# Antibody Fv variants against a branched-chain amino acid ABC transporter permease

Target, branched-chain amino acid ABC transporter permease (possibly one domain): MWDHIQKYWLTYAMGIVAGGLGALWKWVRGKFRTLDAMKEANLALLHDRLYQGCKHYIAQGHIDVDSLKNIEYLYRAYHALGGNGTGTELYTRVQKLPIKED

Starting Fv: VH: EVQLVESGGGLVQPGRSLRLSCTASGFTSDNRRMSWVRQAPGKGLEWVAEIIKNPFEPHTEYAESVKGRFTISRDDSKSIVYLQMNSLRTEDTALYYCTRVISYDDDDEKDYWSYIDVWGKGTTVTVSS VL: DIQMTQSPSSVSASVGDRVTITCRASQSVGNLLNWYQQKPGKAPKLLIYAATRLQSGVPSRFSGSGSGTDFTLTISSLQPEDFASYFCQQDYGPTSTFGGGTKVEME

Computed backbone of the complex, before any changes:
Amino acid sequence: MWDHIQKYWLTYAMGIVAGGLGALWKWVRGKFRTLDAMKEANLALLHDRLYQGCKHYIAQGHIDVDSLKNIEYLYRAYHALGGNGTGTELYTRVQKLPIKED
Amino acid sequence: EVQLVESGGGLVQPGRSLRLSCTASGFTSDNRRMSWVRQAPGKGLEWVAEIIKNPFEPHTEYAESVKGRFTISRDDSKSIVYLQMNSLRTEDTALYYCTRVISYDDDDEKDYWSYIDVWGKGTTVTVSS
Amino acid sequence: DIQMTQSPSSVSASVGDRVTITCRASQSVGNLLNWYQQKPGKAPKLLIYAATRLQSGVPSRFSGSGSGTDFTLTISSLQPEDFASYFCQQDYGPTSTFGGGTKVEME
Repeated sequence: MWDHIQKYWLTYAMGIVAGGLGALWKWVRGKFRTLDAMKEANLALLHDRLYQGCKHYIAQGHIDVDSLKNIEYLYRAYHALGGNGTGTELYTRVQKLPIKED
Repeated sequence: EVQLVESGGGLVQPGRSLRLSCTASGFTSDNRRMSWVRQAPGKGLEWVAEIIKNPFEPHTEYAESVKGRFTISRDDSKSIVYLQMNSLRTEDTALYYCTRVISYDDDDEKDYWSYIDVWGKGTTVTVSS
Repeated sequence: DIQMTQSPSSVSASVGDRVTITCRASQSVGNLLNWYQQKPGKAPKLLIYAATRLQSGVPSRFSGSGSGTDFTLTISSLQPEDFASYFCQQDYGPTSTFGGGTKVEME
């Protein structure tokens, strides 16, 4: 019994470590899937808010400073999460609007 | 009356860097959209870059021919717009104009217009071996 | 980038002639198209904005027409001071672009 433990101790230790690393990997992978889902949900919401807000001001033909700040907050978050396409196009057009207080 | 005065042009070798400055005078609080337009000798106008004042950080856009090499910036406390030109090429040889872009809204049609209303005299950049 | 194709590249004309210059955009720019005049050694000067609107101080012989992709600058009766280069410019897209220019010269 003692000779078997001495001869195979490294094998038993490696098995425990491998099992622990596998369990940790599985747990970590689950957390990343949840974060990806949250990222996608936030991108969809930010895109919708940008789309509606920007279209409103483009149709109005001008924007006030406080509204421009709000659009900028939305765009910075959208862009930081990797958003592009229509949200970025509309944002760029809002930047060219004249500044006018309502 | 707004006036724009460019400086910093000169003769440089390819691959070198040069920084252009545009000093604005007059109603500088209205200088929201500023741009650079260049004209090669005997050629037409080419839009280079623009910078738009924004509550947090300025919005910038670049022509594809200069993207990644040129950087536009502004110092509103000094009423200066800069164009940092890196990795210069012979095709960048031109007269560089600093410009102001102004926008108006059309209350009747819920629309807007924009155009360049002020041009500087330009500063010459020559990129040659 | 939105491509602006301007034609012709040059026009030889006499005083009193009607001159027509065209610009075509690679995609719709609405009415955000401007026309500039440039005389040799001088900075460009705005003639027409919003495709059709005459800038203050510009003679009424200049007119602009078109919307979307096809635009025209017309000089109804050419004067000696109108010999210059003319450029269209769009400001609809993220970047702005100029047409290649049209040089109007004395015949």

Nothing was tested at the bench; all structures and binding effects were model predictions.

## H:Ser103 to Arg

Arginine replaced H:Ser103 in CDR-H3 (H: and L: mark the sequentially numbered heavy and light chains; target residues have no prefix). The serine had hydrogen-bonded to the Lys96 backbone and rested against Pro98. The predicted effect was strongly negative. The Fv could not be placed reliably, perhaps because arginine was too long for a site so near the target backbone.

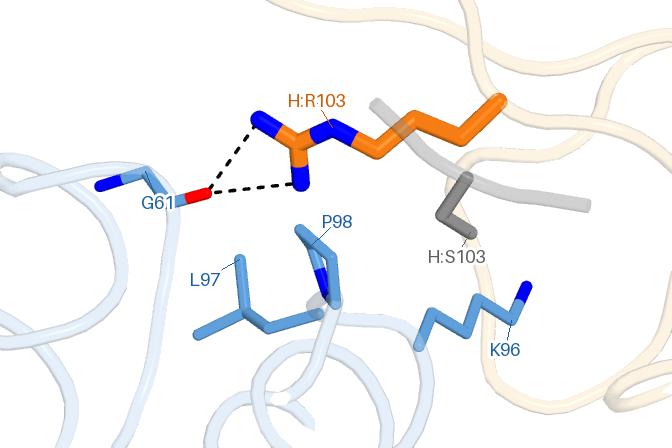
H:Ser103 to Arg, with the old side chain gray, the new one orange and target residues, including Lys96 and Pro98, blue. These views use one predicted model apiece and draw its polar contacts as dashes; the text counts only contacts that most of the models share.

## H:Asn54 to Gly and H:Pro55 to Val

In CDR-H2, H:Asn54 had hydrogen-bonded to Glu72 and Gln95, while H:Pro55 lay against the helical residues Leu68 and Lys69. The modelled interface improved, and this variant became the parent sequence.

Glycine gave up the asparagine's bonds, but valine kept the proline's contacts and added Glu72. The backbones of H:Val55 and H:Phe56 now bonded to Glu72, and further hydrogen bonds joined H:Arg32 to Gln95 and H:His59 to Thr92. Removing proline frees a backbone NH, and glycine may have helped the loop turn toward the carboxylate, though neither change was tested alone.

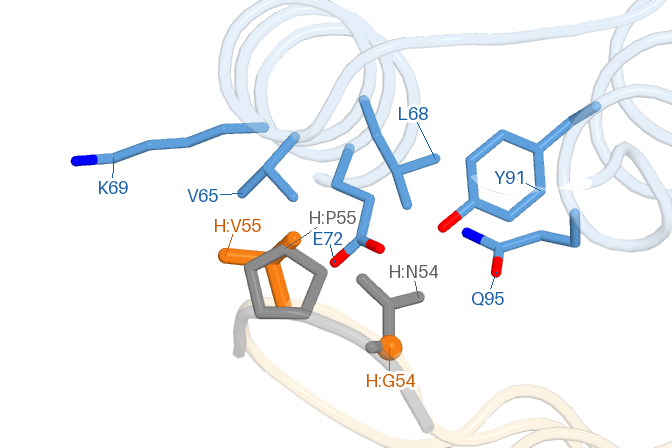
H:Asn54 to Gly and H:Pro55 to Val, with Leu68, Lys69, Glu72 and Gln95.

## H:Gly54 to Ser and L:Asp91 to Ala

H:Gly54 had only grazed Glu72 and Gln95, whereas L:Asp91 in CDR-L3 formed a salt bridge with Lys96. This variant was a far poorer predicted binder, with no dependable binding geometry. Losing the charge pair, restricting the loop, or both could have been responsible.

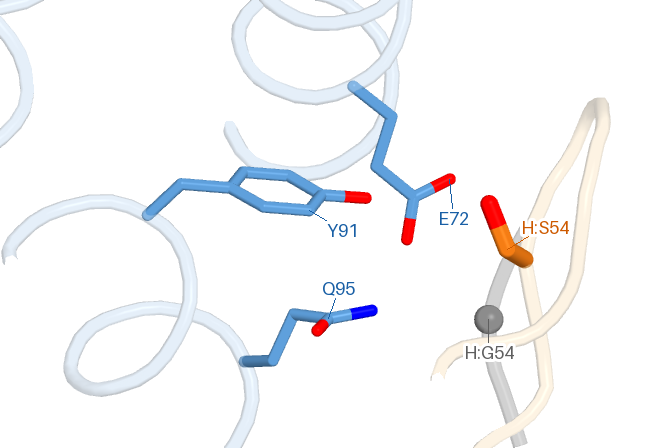
H:Gly54 to Ser, with Glu72, Tyr91 and Gln95.

## H:Arg32 to Phe and H:Asp105 to Met

H:Arg32 in CDR-H1 had hydrogen-bonded to Gln95 and touched Ile99. H:Asp105 in CDR-H3 had contacted His62 and Pro98 and paired with Lys100. The modelled interface deteriorated sharply, leaving no trustworthy contacts to inspect. Neither hydrophobic side chain could reproduce the polar interactions it replaced, which was a plausible cause.

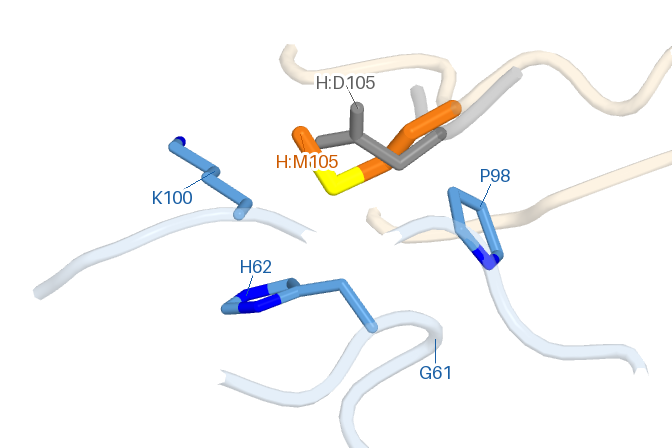
H:Asp105 to Met, with His62, Pro98 and Lys100.

## H:Arg32 to Tyr and H:Ile52 to Leu

Both original residues had engaged Gln95, H:Arg32 through hydrogen bonds and H:Ile52 of CDR-H2 through packing. The predicted effect was very negative, and the Fv's placement was uncertain. A second setback on replacing H:Arg32 suggested that its hydrogen bonds mattered, although another change accompanied it each time.

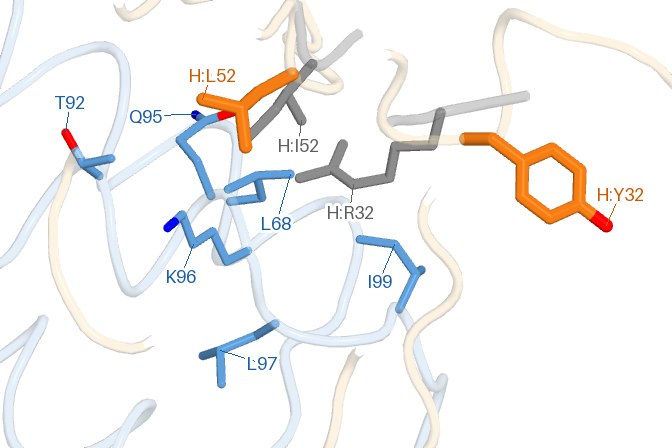
H:Arg32 to Tyr and H:Ile52 to Leu, with Gln95, Lys96 and Ile99.

## H:Phe56 to Asn and L:Pro94 to Val

H:Phe56 had lain against Lys69, Glu72 and Tyr73, and L:Pro94 in CDR-L3 against Glu89 and Thr92. Predicted binding was essentially unchanged, so the parent sequence stayed. Asparagine kept the backbone bond and Tyr73 contact and added a hydrogen bond to Glu72, while valine preserved the proline's contacts. The new bond may have offset reduced packing.

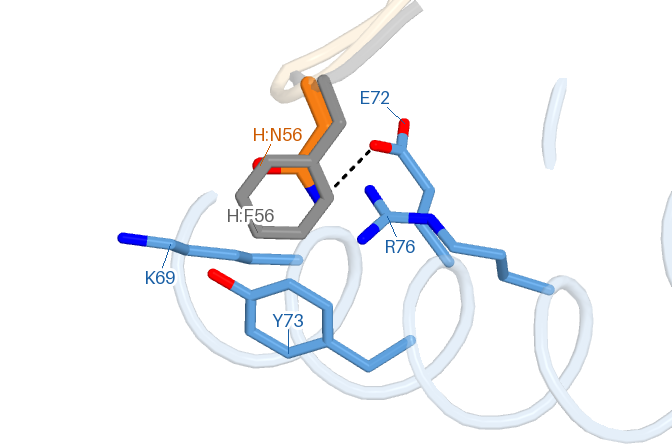
H:Phe56 to Asn, with Lys69, Glu72 and Tyr73.

## H:Ile52 to His and H:Val55 to Trp

H:Ile52 had touched Gln95, and H:Val55 had sat against Leu68, Lys69 and Glu72. The pair of changes gave a poorer predicted binder. Histidine gained a bond to the Gln95 backbone and contact with Lys96. Tryptophan reached Val65 but lost packing against Leu68 and Glu72, so its bulk may have fitted the helix badly, though histidine could also have contributed.

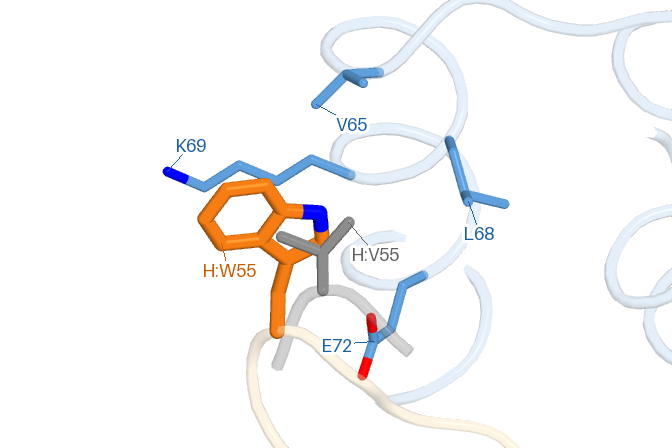
H:Val55 to Trp, with Val65, Leu68, Lys69 and Glu72.

## H:Phe56 to Ile

Isoleucine replaced the CDR-H2 ring that contacted Lys69, Glu72 and Tyr73. The predicted effect was positive, and the change entered the parent sequence. Isoleucine retained those contacts and the backbone bond to Glu72, while neighbouring H:Val55 shifted its packing from Glu72 to Val65. A compact, branched side chain probably let the loop settle better on the helix.

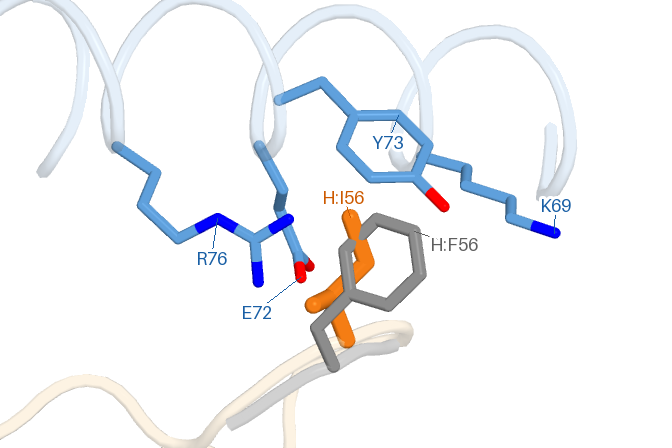
H:Phe56 to Ile, with Lys69, Glu72 and Tyr73.

## H:Asp107 to Glu and L:Tyr92 to Trp

H:Asp107 in CDR-H3 had formed a salt bridge with Lys100, and L:Tyr92 in CDR-L3 had both leaned on and hydrogen-bonded to Arg93. The predicted effect was neutral, and neither change was kept. Glutamate preserved the bridge, and tryptophan kept the packing without the hydrogen bond, suggesting that charge and aromatic contact were the useful features.

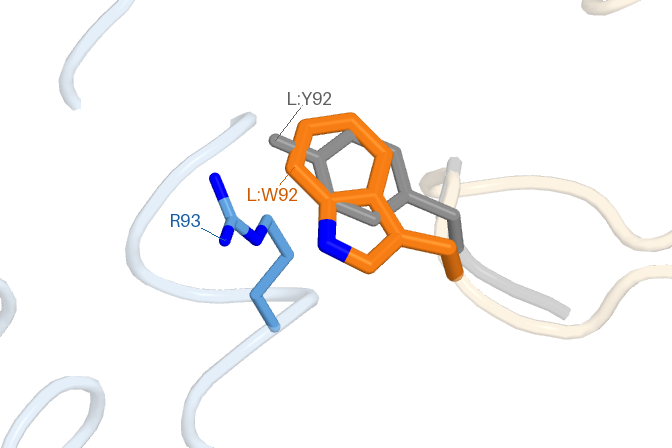
L:Tyr92 to Trp, with Arg93.

## H:Arg33 to Pro and H:Asp105 to Ser

H:Arg33 in CDR-H1 had lain against Lys96 despite their like charges, and H:Asp105 had paired with Lys100. The modelled interface deteriorated greatly.

Proline scarcely reached Lys96, and serine traded the salt bridge for a bond to the Gly61 backbone. H:Arg32 lost its Ile99 contact and a hydrogen bond to Gln95, hinting that proline distorted CDR-H1. New salt bridges from H:Glu50 to Lys96 and H:Glu57 to Arg76 did not compensate.

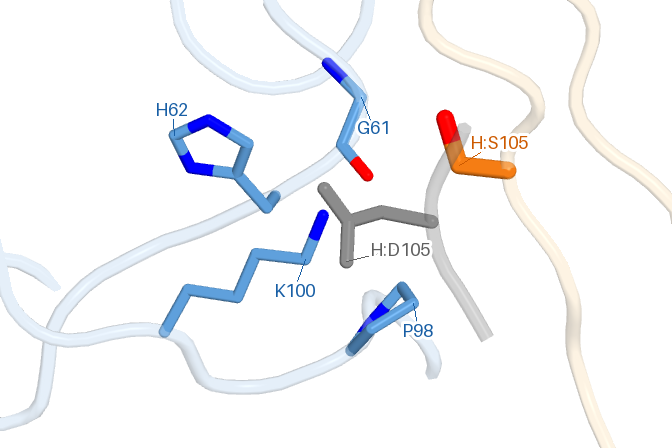
H:Asp105 to Ser, with Gly61, Pro98 and Lys100.

## H:Asp105 to Tyr and L:Gly30 to Glu

H:Asp105 had contacted His62, Pro98 and Lys100, whereas L:Gly30 in CDR-L1 had no consistent partner. This variant was a better predicted binder and became the parent sequence.

Tyrosine gave up the salt bridge but spread across the loop residues Gly61, His62, Pro98 and Lys100, and glutamate formed a new bridge with Arg93. Because H:Asp107 still paired with Lys100, a second acid there may have been dispensable. Either change, or both, could have supplied the gain.

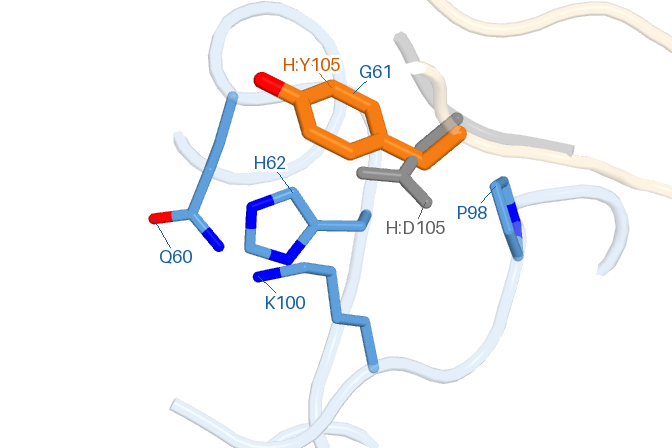
H:Asp105 to Tyr, with Gly61, His62, Pro98 and Lys100.

## H:Arg33 to Lys and H:Tyr104 to Phe

H:Arg33 had rested against Lys96, and H:Tyr104 in CDR-H3 had only brushed Pro98. The predicted effect was strongly negative. Phenylalanine remained marginal to the interface, while lysine kept the like charge near Lys96 without the packing. Hydrogen bonds to Thr92 from H:His59 and framework residue H:Glu61 also vanished. Arginine's flat guanidinium group may have offered contact that offset the repulsion, but a role for the tyrosine hydroxyl could not be excluded.

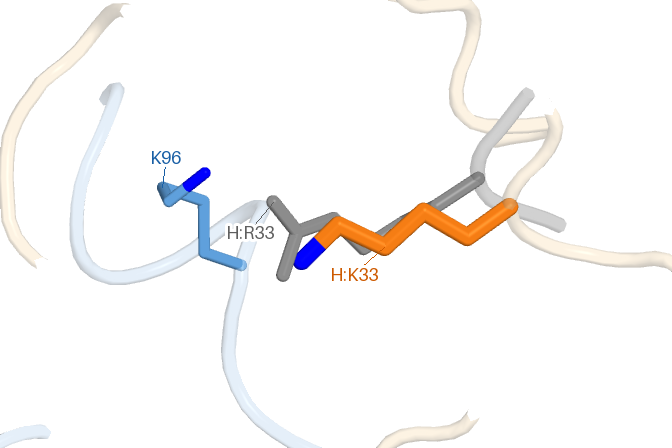
H:Arg33 to Lys, with Lys96.

## H:Glu57 to Tyr

H:Glu57 in CDR-H2 had bonded to Glu72 through its backbone. The modelled interface was about as good with tyrosine, and the parent sequence was retained. The backbone bond survived and the ring met Glu72 and Arg76, but H:Ile56 lost its packing against Glu72, possibly cancelling the benefit.

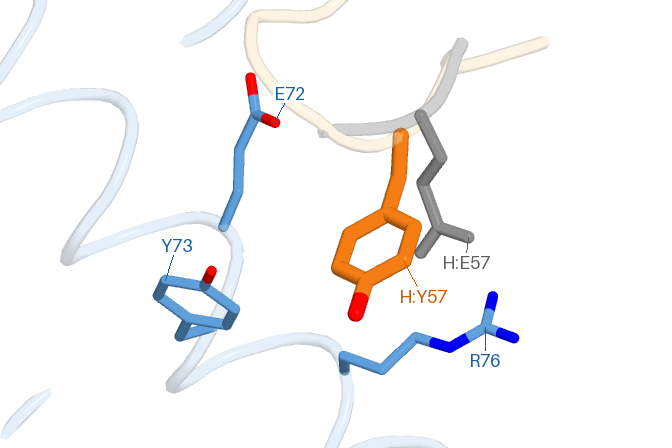
H:Glu57 to Tyr, with Glu72 and Arg76.

## L:Pro94 to Thr

L:Pro94 had touched Glu89 and Thr92. Threonine made little difference to predicted binding and was not carried forward. It contacted only Thr92, suggesting that the Glu89 contact contributed little.

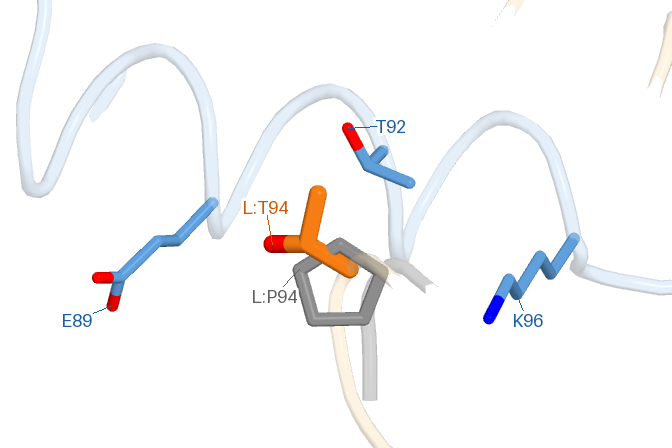
L:Pro94 to Thr, with Glu89 and Thr92.

## H:Ile56 to Phe and H:Ser103 to Asn

H:Ile56 had contacted Lys69, Glu72 and Tyr73, and H:Ser103 had engaged Pro98 and the Lys96 backbone. The modelled interface deteriorated. Asparagine kept the serine's contacts and phenylalanine added Arg76, but H:Val55 shifted off Val65 and H:Glu57 lost its backbone bond to Glu72. This agreed with the earlier preference for isoleucine, although asparagine's share was unknown.

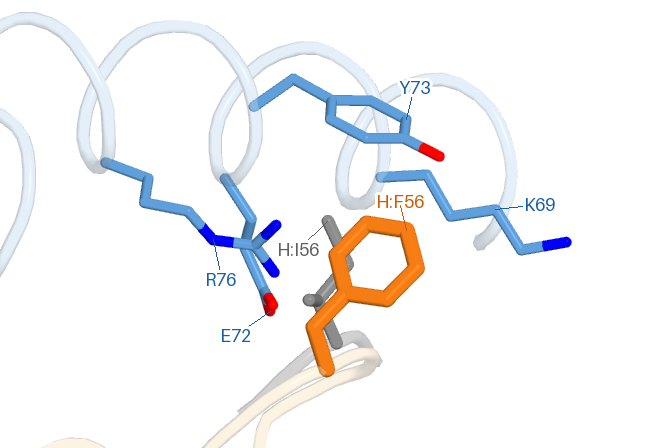
H:Ile56 to Phe, with Lys69, Glu72, Tyr73 and Arg76.

## H:His59 to Asn and L:Asp91 to Tyr

H:His59 in CDR-H2 had touched Tyr91, Thr92 and Gln95 and hydrogen-bonded to Thr92. L:Asp91 had held Lys96 through a salt bridge and a backbone bond. The result was a much poorer predicted binder. Asparagine retained only Gln95, and tyrosine made no lasting target contact. Both variants lacking L:Asp91 fared badly, suggesting that Lys96 needed this acid, though neither isolated the change.

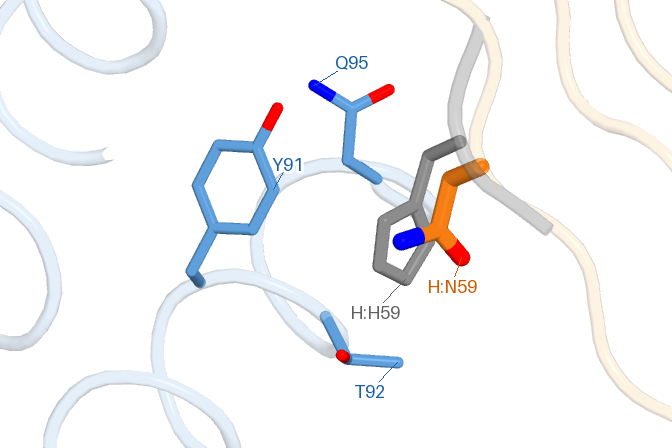
H:His59 to Asn, with Tyr91, Thr92 and Gln95.

## The best variant

The last parent sequence carried H:Asn54 to Gly, H:Pro55 to Val, H:Phe56 to Ile, H:Asp105 to Tyr and L:Gly30 to Glu. It was a far better predicted binder than the start, and its interface was modelled with moderate confidence.

Final Fv: VH: EVQLVESGGGLVQPGRSLRLSCTASGFTSDNRRMSWVRQAPGKGLEWVAEIIKGVIEPHTEYAESVKGRFTISRDDSKSIVYLQMNSLRTEDTALYYCTRVISYYDDDEKDYWSYIDVWGKGTTVTVSS VL: DIQMTQSPSSVSASVGDRVTITCRASQSVENLLNWYQQKPGKAPKLLIYAATRLQSGVPSRFSGSGSGTDFTLTISSLQPEDFASYFCQQDYGPTSTFGGGTKVEME

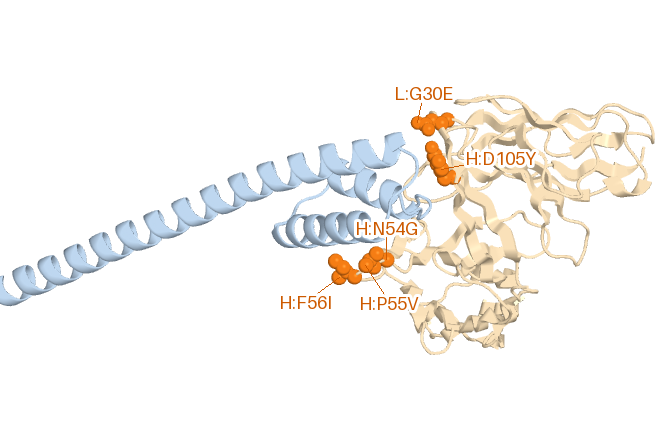
The final complex, with the target pale blue, the Fv pale orange and side chains that differ from the start as orange spheres.

## What the predictions favored

Along the helix from Val65 to Tyr73, the predictions favored H:Gly54 followed by compact hydrophobic residues, H:Val55 and H:Ile56, with the loop backbone bonding to Glu72. Around Thr92 and Gln95, they favored the hydrogen-bonding side chains of H:His59 and H:Arg32. The target's basic residues were best met by acids: L:Glu30 for Arg93, L:Asp91 for Lys96 and H:Asp107 for Lys100. The loops around Gly61 and Pro98 accommodated aromatic H:Tyr105 and H:Tyr112 beside a small, polar H:Ser103. H:Glu57 and L:Pro94 tolerated the replacements tried.

The clearest thing to avoid was arginine in place of H:Ser103. Paired changes also argued, less directly, against a bulky ring in place of H:Val55 and against replacing H:Arg32, H:Arg33, H:His59 or L:Asp91.